# Fitting a minibinder to a bacterial RelE/ParE family toxin

An arginine projects from a helix of our target, offering a binder both a positively charged tip and a long hydrocarbon stem. The target is a bacterial RelE/ParE family toxin from a type II toxin-antitoxin system, and its partner here is a helical minibinder of 94 residues. All structures and binding effects below are predicted by computation, and none has been measured.

Target sequence: MYRIKIEKAATRVLKELSVAERVRIVQAIDGLKTNPHPHGAVKLSGGQGLYRLRSGDYRVIYRIENAELLVLVVKVGHRREVYR

Starting binder sequence: SLFGGRPVTRADMAAALAGIAREAEGFRARYPGFVADMREVIDEVRGALDDPARQDELKRKLDRMVDKYAPQNVILLLPIFKINEAIEAYQRSQ

A model of the two together, with the target as the first chain:
């Protein structure tokens, strides 16, 4: 299993979401423990090992550190904002 | 929101807090410290329903609990967020 860590900026976004969206996103993040490559996840270009997971109108940006068995969630954002 | 935007009564708060307490108890085997913190803050909210300043203090305590538990397991944040939303909905109804 992978350990999950969440950067503080992503945690702040989670606090601002509706209850339903927050639940969906947290459950999607938790699923990365057993499968860091779920359906709908895509690898982002740029060579930084970043992945994007969709959850409704939101996107979760994360990195996989395989040597440490760690998933680091670096950003949560609305799909319109993720293209920035 | 937990209550769909309708006015929140004291009975609604009691039911919501009881449900959140049951949810938190499911973590007892692996996260006994979290369960202890959840029991404490839930009891404090129950005692603060006619004290808005105390309610605001408890929302700040819940923020500190988010910071404490997010690194341990992200799923623990869900019941913390539910308490915060219940307090906010109750405050809007006052």
């Amino acid at each position: 299993m992978y350990r999950i860590k969440i950067e503080k900026a992503a945690t702040r976004v989670l606090k601002e979401l509706s209850v339903a969206e927050r639940v969906r996103i947290v459950q999607a993040i938790d699923g990365l423990k057993t499968n860091p490559h779920p359906h709908g996840a895509v690898k982002l270009s740029g060579g930084q090992g970043l992945y994007r997971l969709r959850s409704g109108d939101y996107r979760v940006i994360y990195r996989i550190e395989n040597a440490e068995l760690l998933v680091l969630v670096v950003k949560v954002g609305h799909r319109r904002e993720v293209y920035r | 929101s937990l209550f769909g935007g309708r006015p929140v009564t004291r009975a609604d708060m009691a039911a919501a807090l009881a449900g959140i307490a049951r949810e938190a108890e499911g973590f007892r085997a692996r996260y006994p410290g979290f369960v202890a913190d959840m029991r404490e803050v839930i009891d404090e909210v129950r005692g603060a329903l006619d004290d808005p300043a105390r309610q605001d203090e408890l929302k700040r305590k819940l923020d500190r609990m988010v910071d404490k538990y997010a690194p341990q397991n992200v799923i623990l944040l869900l019941p913390i967020f539910k308490i915060n939303e219940a307090i906010e909905a109750y405050q809007r109804s006052q």

The binder faces the toxin mainly with helices 3 and 4. Each trial makes one mutation in the best design so far and is compared with it.

## Trial 1: F81->D

Binder F81, on helix 4, rests against target L14, K15 and R22. Replacing it with aspartate gives a large predicted loss, and the variant has no reliable placement on the toxin. A short, charged side chain is probably a poor match for the leucine and the hydrocarbon stems of the two basic residues.

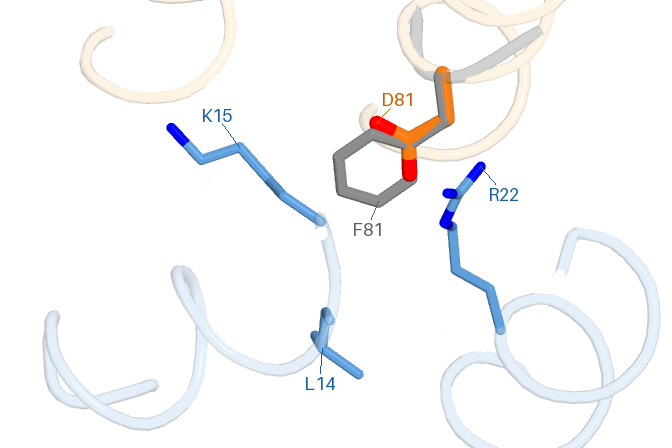
F81->D laid onto the earlier design's pose, with the old side chain gray, the new one orange, and target L14, K15 and R22 blue. Dashes in these pictures mark polar contacts in a single prediction; only those that persist from model to model count as bonds in the text.

## Trial 2: F81->N

The same ring, lying on target L14, K15 and R22, now becomes a neutral asparagine. Predicted affinity is much lower, and the binding mode is again uncertain. This suggests that the trouble goes beyond charge to the missing ring.

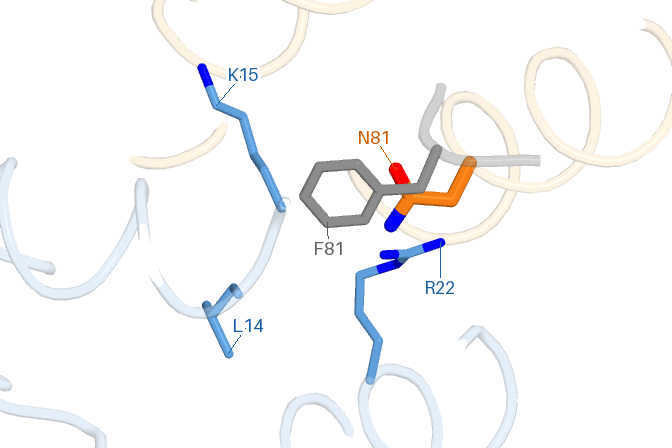
F81->N beside target L14, K15 and R22.

## Trial 3: D67->Y

On helix 3, binder D67 forms a salt bridge with target K8. Tyrosine in its place comes out behind in the prediction. The modelled complex is too uncertain to read contacts from, but a neutral ring cannot keep the charge pair, which may explain the loss.

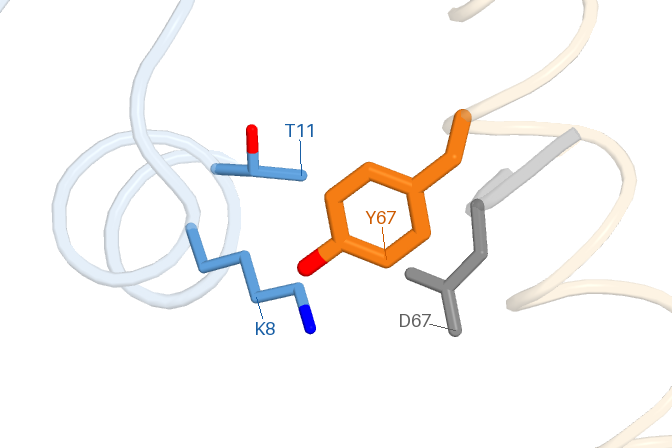
D67->Y with target K8 and T11.

## Trial 4: E85->L

Binder E85, on helix 4, touches target V19 and pairs with the charge of R22. With leucine here, predicted binding is reduced, and no dependable pose emerges. Leucine might suit the valine, but apparently that cannot make up for the salt bridge.

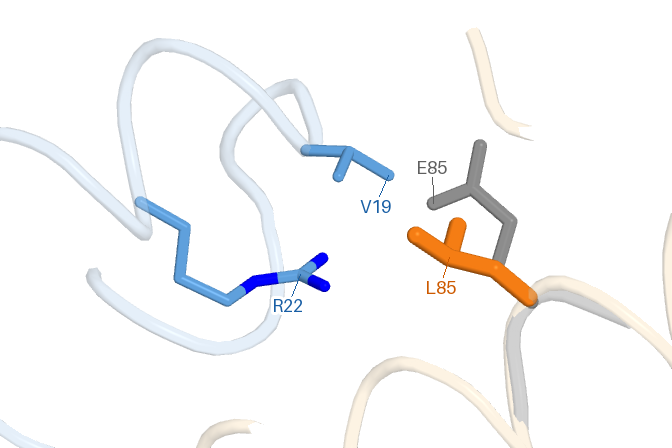
E85->L laid onto the earlier design's pose, near target V19 and R22.

## Trial 5: E85->D

This mutation shortens the acid next to target V19 and R22 by one carbon. The result is a large predicted gain, and E85->D is carried forward.

D85 keeps the salt bridge to R22 and gives up the V19 contact, while binder L78 now also leans on R22. The shorter acid may hold the arginine where the leucine can reach it.

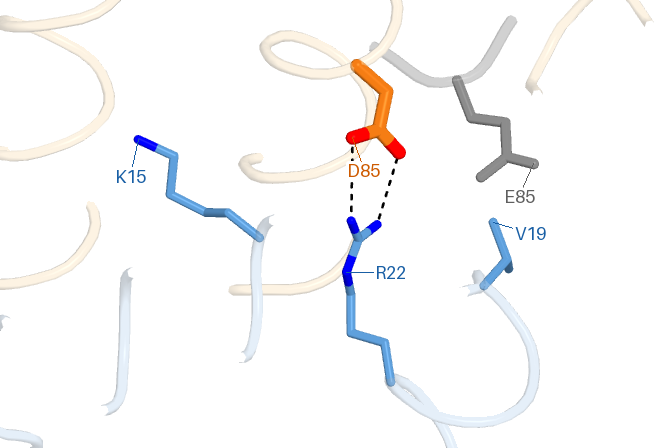
E85->D among target K15, V19 and R22.

## Trial 6: F81->E

With D85 in place, glutamate replaces the binder ring that covers target L14, K15 and R22. The variant ranks far lower.

E81 still reaches K15 and R22, but not L14. Binder V66 picks up target K15 and binder L77 meets L14 and R22, while the bridge from binder D67 to target K8 disappears. Despite the positive charges nearby, this spot seems to need a broad ring more than an acid.

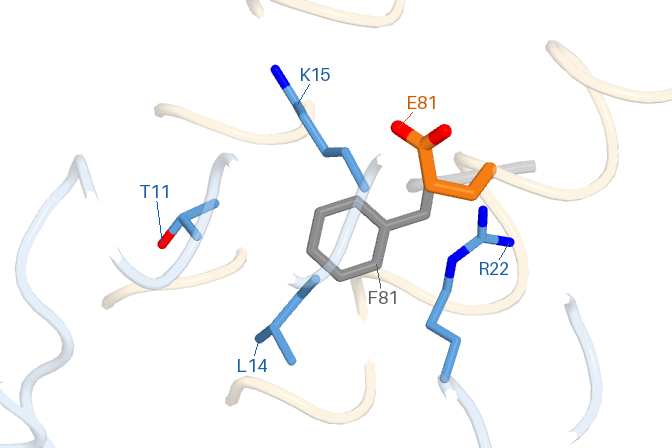
F81->E with target T11, L14, K15 and R22.

## Trial 7: L78->P

Binder L78 sits in helix 4 against target R22, V23 and V26. Proline brings a large predicted loss. Only the V26 contact survives, and since proline lacks the backbone NH that a helix uses for hydrogen bonding, it may also distort helix 4.

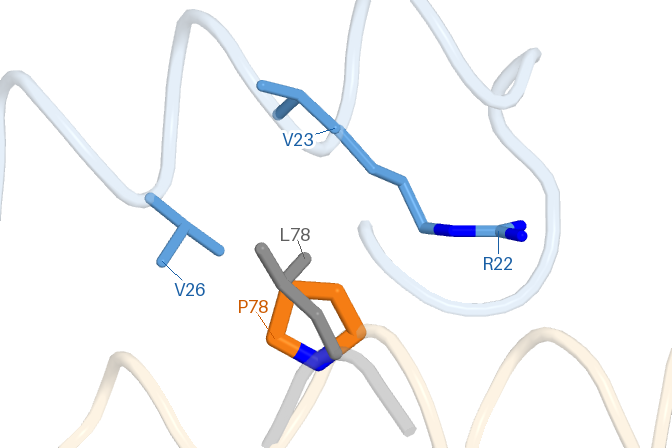
L78->P facing target R22, V23 and V26.

## Trial 8: L78->D

Next, aspartate takes the leucine's place against target R22, V23 and V26. Predicted affinity is lower. D78 only grazes the two valines, and binder E88 ends up near the like charge of target E16. Lost nonpolar packing is the likely cost, perhaps with some repulsion added.

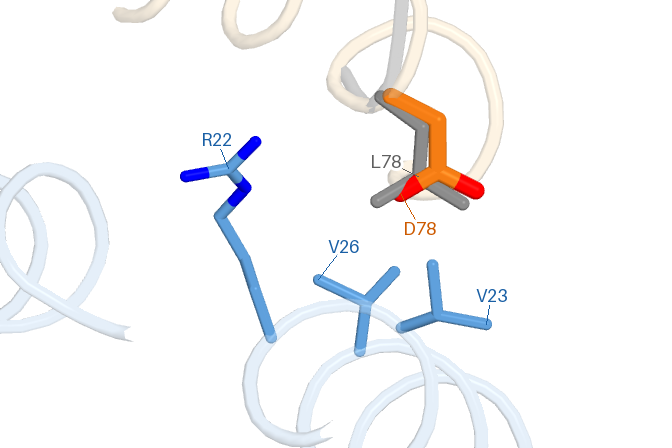
L78->D beside target R22, V23 and V26.

## Trial 9: D85->Y

Binder D85, the charge partner of target R22, becomes tyrosine. This comes out far behind in the prediction. Y85 finds no lasting contact with the toxin, and binder L78 loses touch with R22, which fits the idea that the aspartate helps position the arginine.

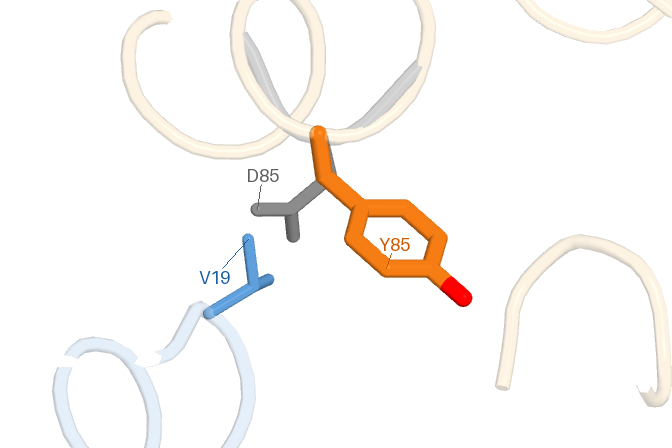
D85->Y near target V19, with the old binder laid onto the new pose.

## Trial 10: I75->L

Binder I75, on helix 4, lies against target D30. Switching to its isomer leucine improves predicted binding, so I75->L joins E85->D in the best design so far.

L75 touches the same D30, so the contacts do not explain the gain. One possibility is that leucine, which branches farther from the backbone, sits more comfortably in a helix.

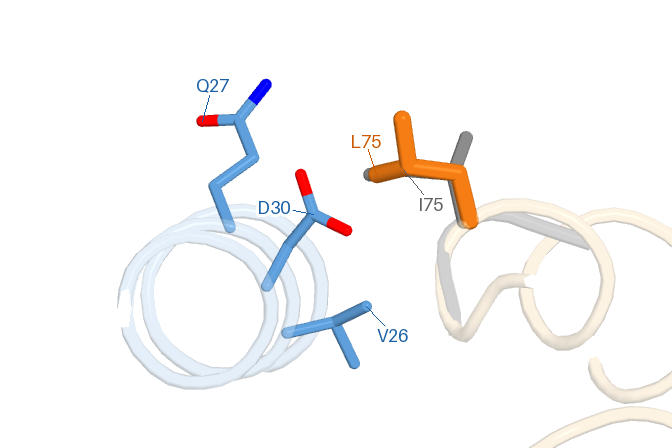
I75->L with target V26, Q27 and D30.

## Trial 11: F81->Y

Binder F81 now contacts target T11 as well as L14, K15 and R22, and tyrosine adds a hydroxyl to its ring. Predicted binding is essentially unchanged, and F81 stays.

Y81 keeps the packing on L14, K15 and R22 and hydrogen bonds to the backbone of T11. Binder V66 and V74 also gain contacts with target T11 and I6, respectively. The ring seems to be what counts, and the new hydrogen bond may only repay the cost of taking the hydroxyl out of water.

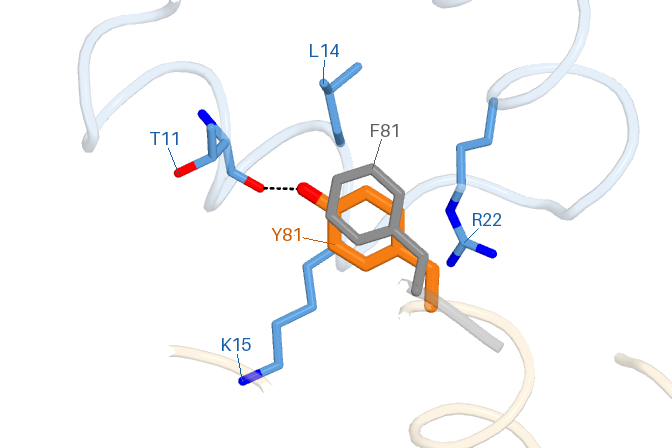
F81->Y among target T11, L14, K15 and R22.

## Trial 12: F81->E

Glutamate is tried in the design carrying L75, replacing the ring on target T11, L14, K15 and R22. Once more the predicted loss is large, and this time the binder cannot be placed with confidence. L75 evidently does not make the aromatic ring dispensable.

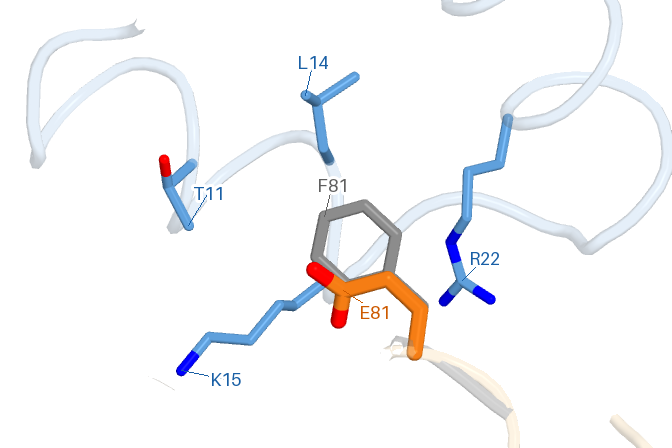
F81->E laid onto the earlier design's pose, with target T11, L14, K15 and R22.

## Trial 13: P71->F

Binder P71, on helix 3, only brushes target R3, I4 and K5. Phenylalanine here ranks about level and is not kept. F71 settles against target I4, K5 and L70, so the added contact brings no predicted benefit, for reasons the contacts leave unclear.

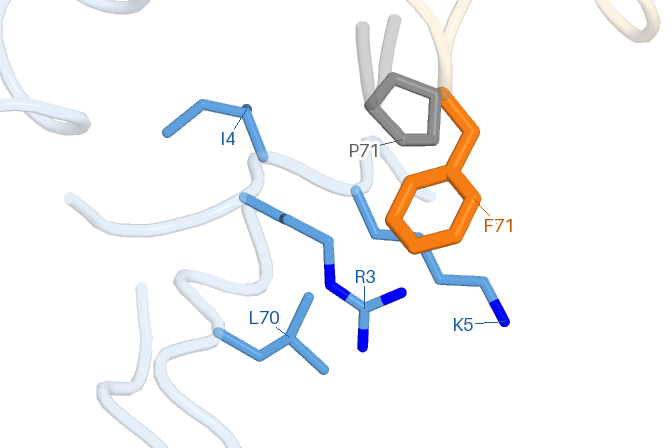
P71->F beside target R3, I4, K5 and L70.

## Trial 14: V74->H

Binder V74, on helix 4, nestles among target I4, V26, I29 and D30. Histidine leaves predicted affinity about the same, so valine remains. H74 contacts I4, I6 and D30 and forms a hydrogen bond to D30. These new interactions may roughly offset the packing lost at V26 and I29.

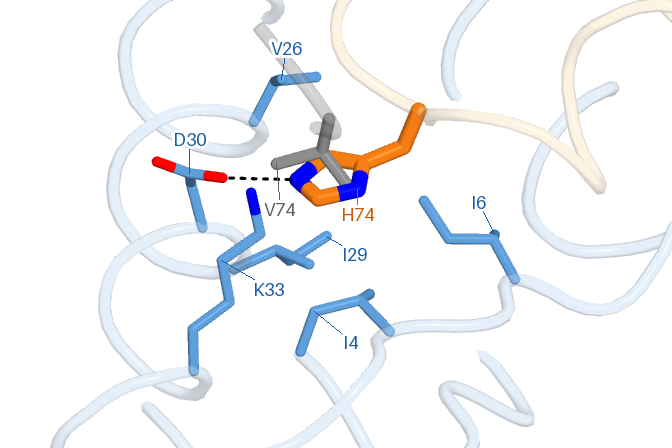
V74->H with target I4, I6, V26, I29, D30 and K33.

## Trial 15: D85->A

Alanine trims binder D85, paired with target R22, to a methyl group. Predicted binding is sharply reduced, and A85 makes no consistent contact with the target. Since both a small and a large neutral residue fall far behind aspartate, the missing charge is the likeliest cause.

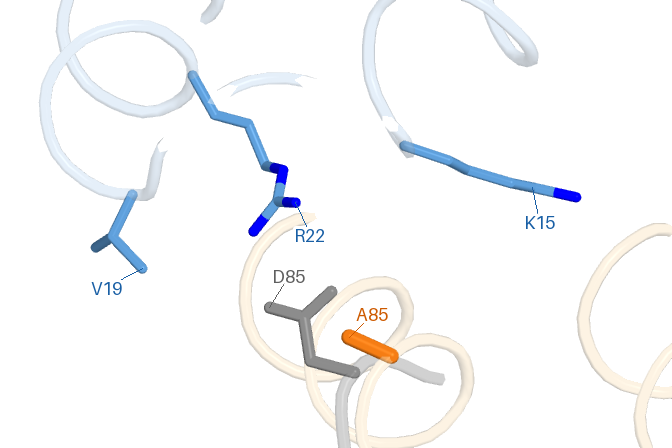
D85->A near target K15, V19 and R22.

## Trial 16: L78->D

Aspartate replaces binder L78 on target R22, V23 and V26, now with L75 present. The variant ranks far lower. D78 only skims all three residues, although binder V66 gains a contact with target T11. An acid probably cannot cover the two valines as leucine does, even with an arginine nearby to attract it.

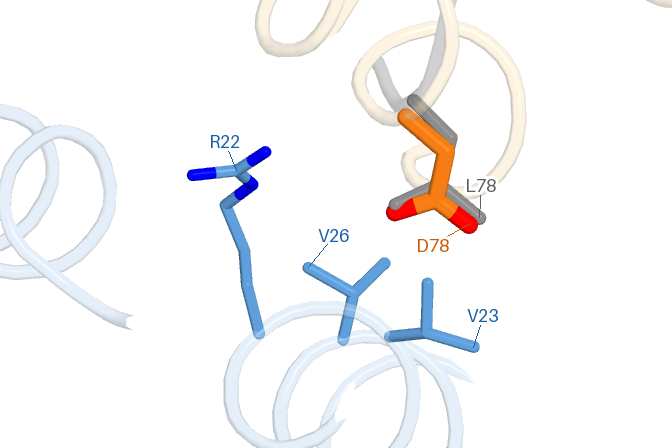
L78->D facing target R22, V23 and V26.

## Trial 17: A70->L

Binder A70, on helix 3, touches I6 on a target strand. Enlarging it to leucine gives a predicted gain, and the mutation is kept.

Binder L70 contacts the same I6, while binder V74 loses its contact with target I29. The larger side chain may cover I6 more fully, though the contacts alone do not establish this.

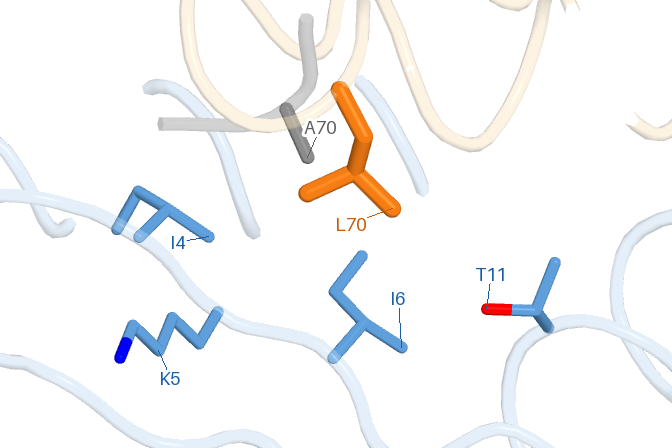
A70->L with target I4, K5, I6 and T11.

## The final design

The best design overall carries E85->D + I75->L + A70->L. It ranks far higher than the start, and its interface is predicted with confidence.

Final binder sequence: SLFGGRPVTRADMAAALAGIAREAEGFRARYPGFVADMREVIDEVRGALDDPARQDELKRKLDRMVDKYLPQNVLLLLPIFKINDAIEAYQRSQ

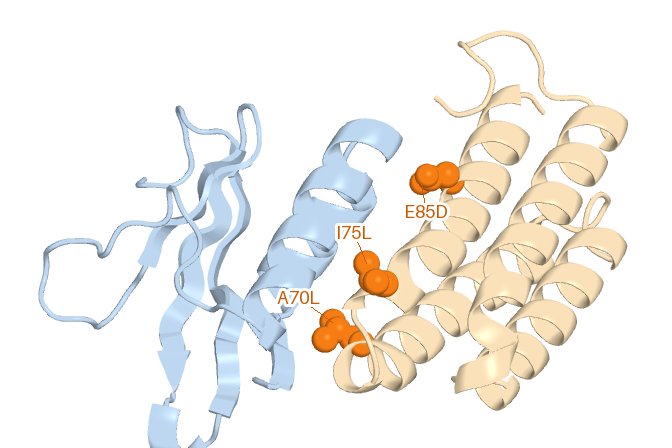
The whole final complex, with the target pale blue, the binder pale orange, and the side chains that differ from the start as orange spheres.

## What this target wants from a binder

The predictions favor three helix 4 side chains gathered around target R22. Binder position 85 needs an acid for the salt bridge, with aspartate well ahead of glutamate. Position 81 needs an aromatic ring, phenylalanine or tyrosine, across target L14, K15 and R22. Position 78 does best, among the residues tried, with leucine against target R22, V23 and V26.

Around this core, the predictions favor leucine at binder position 70, facing target I6, and at 75, facing target D30. They also support keeping binder D67 paired with target K8. Binder D63 pairs with target K15, but its contribution is untested. Phenylalanine at binder position 71 and histidine at 74 are tolerated without a predicted gain.

The changes to avoid in the binder are acids or asparagine at 81, proline or aspartate at 78, and neutral replacements for the acids at 67 and 85. A nearby lysine or arginine does not always call for an acid: in these models, target R22 is best met by a charge partner alongside nonpolar packing.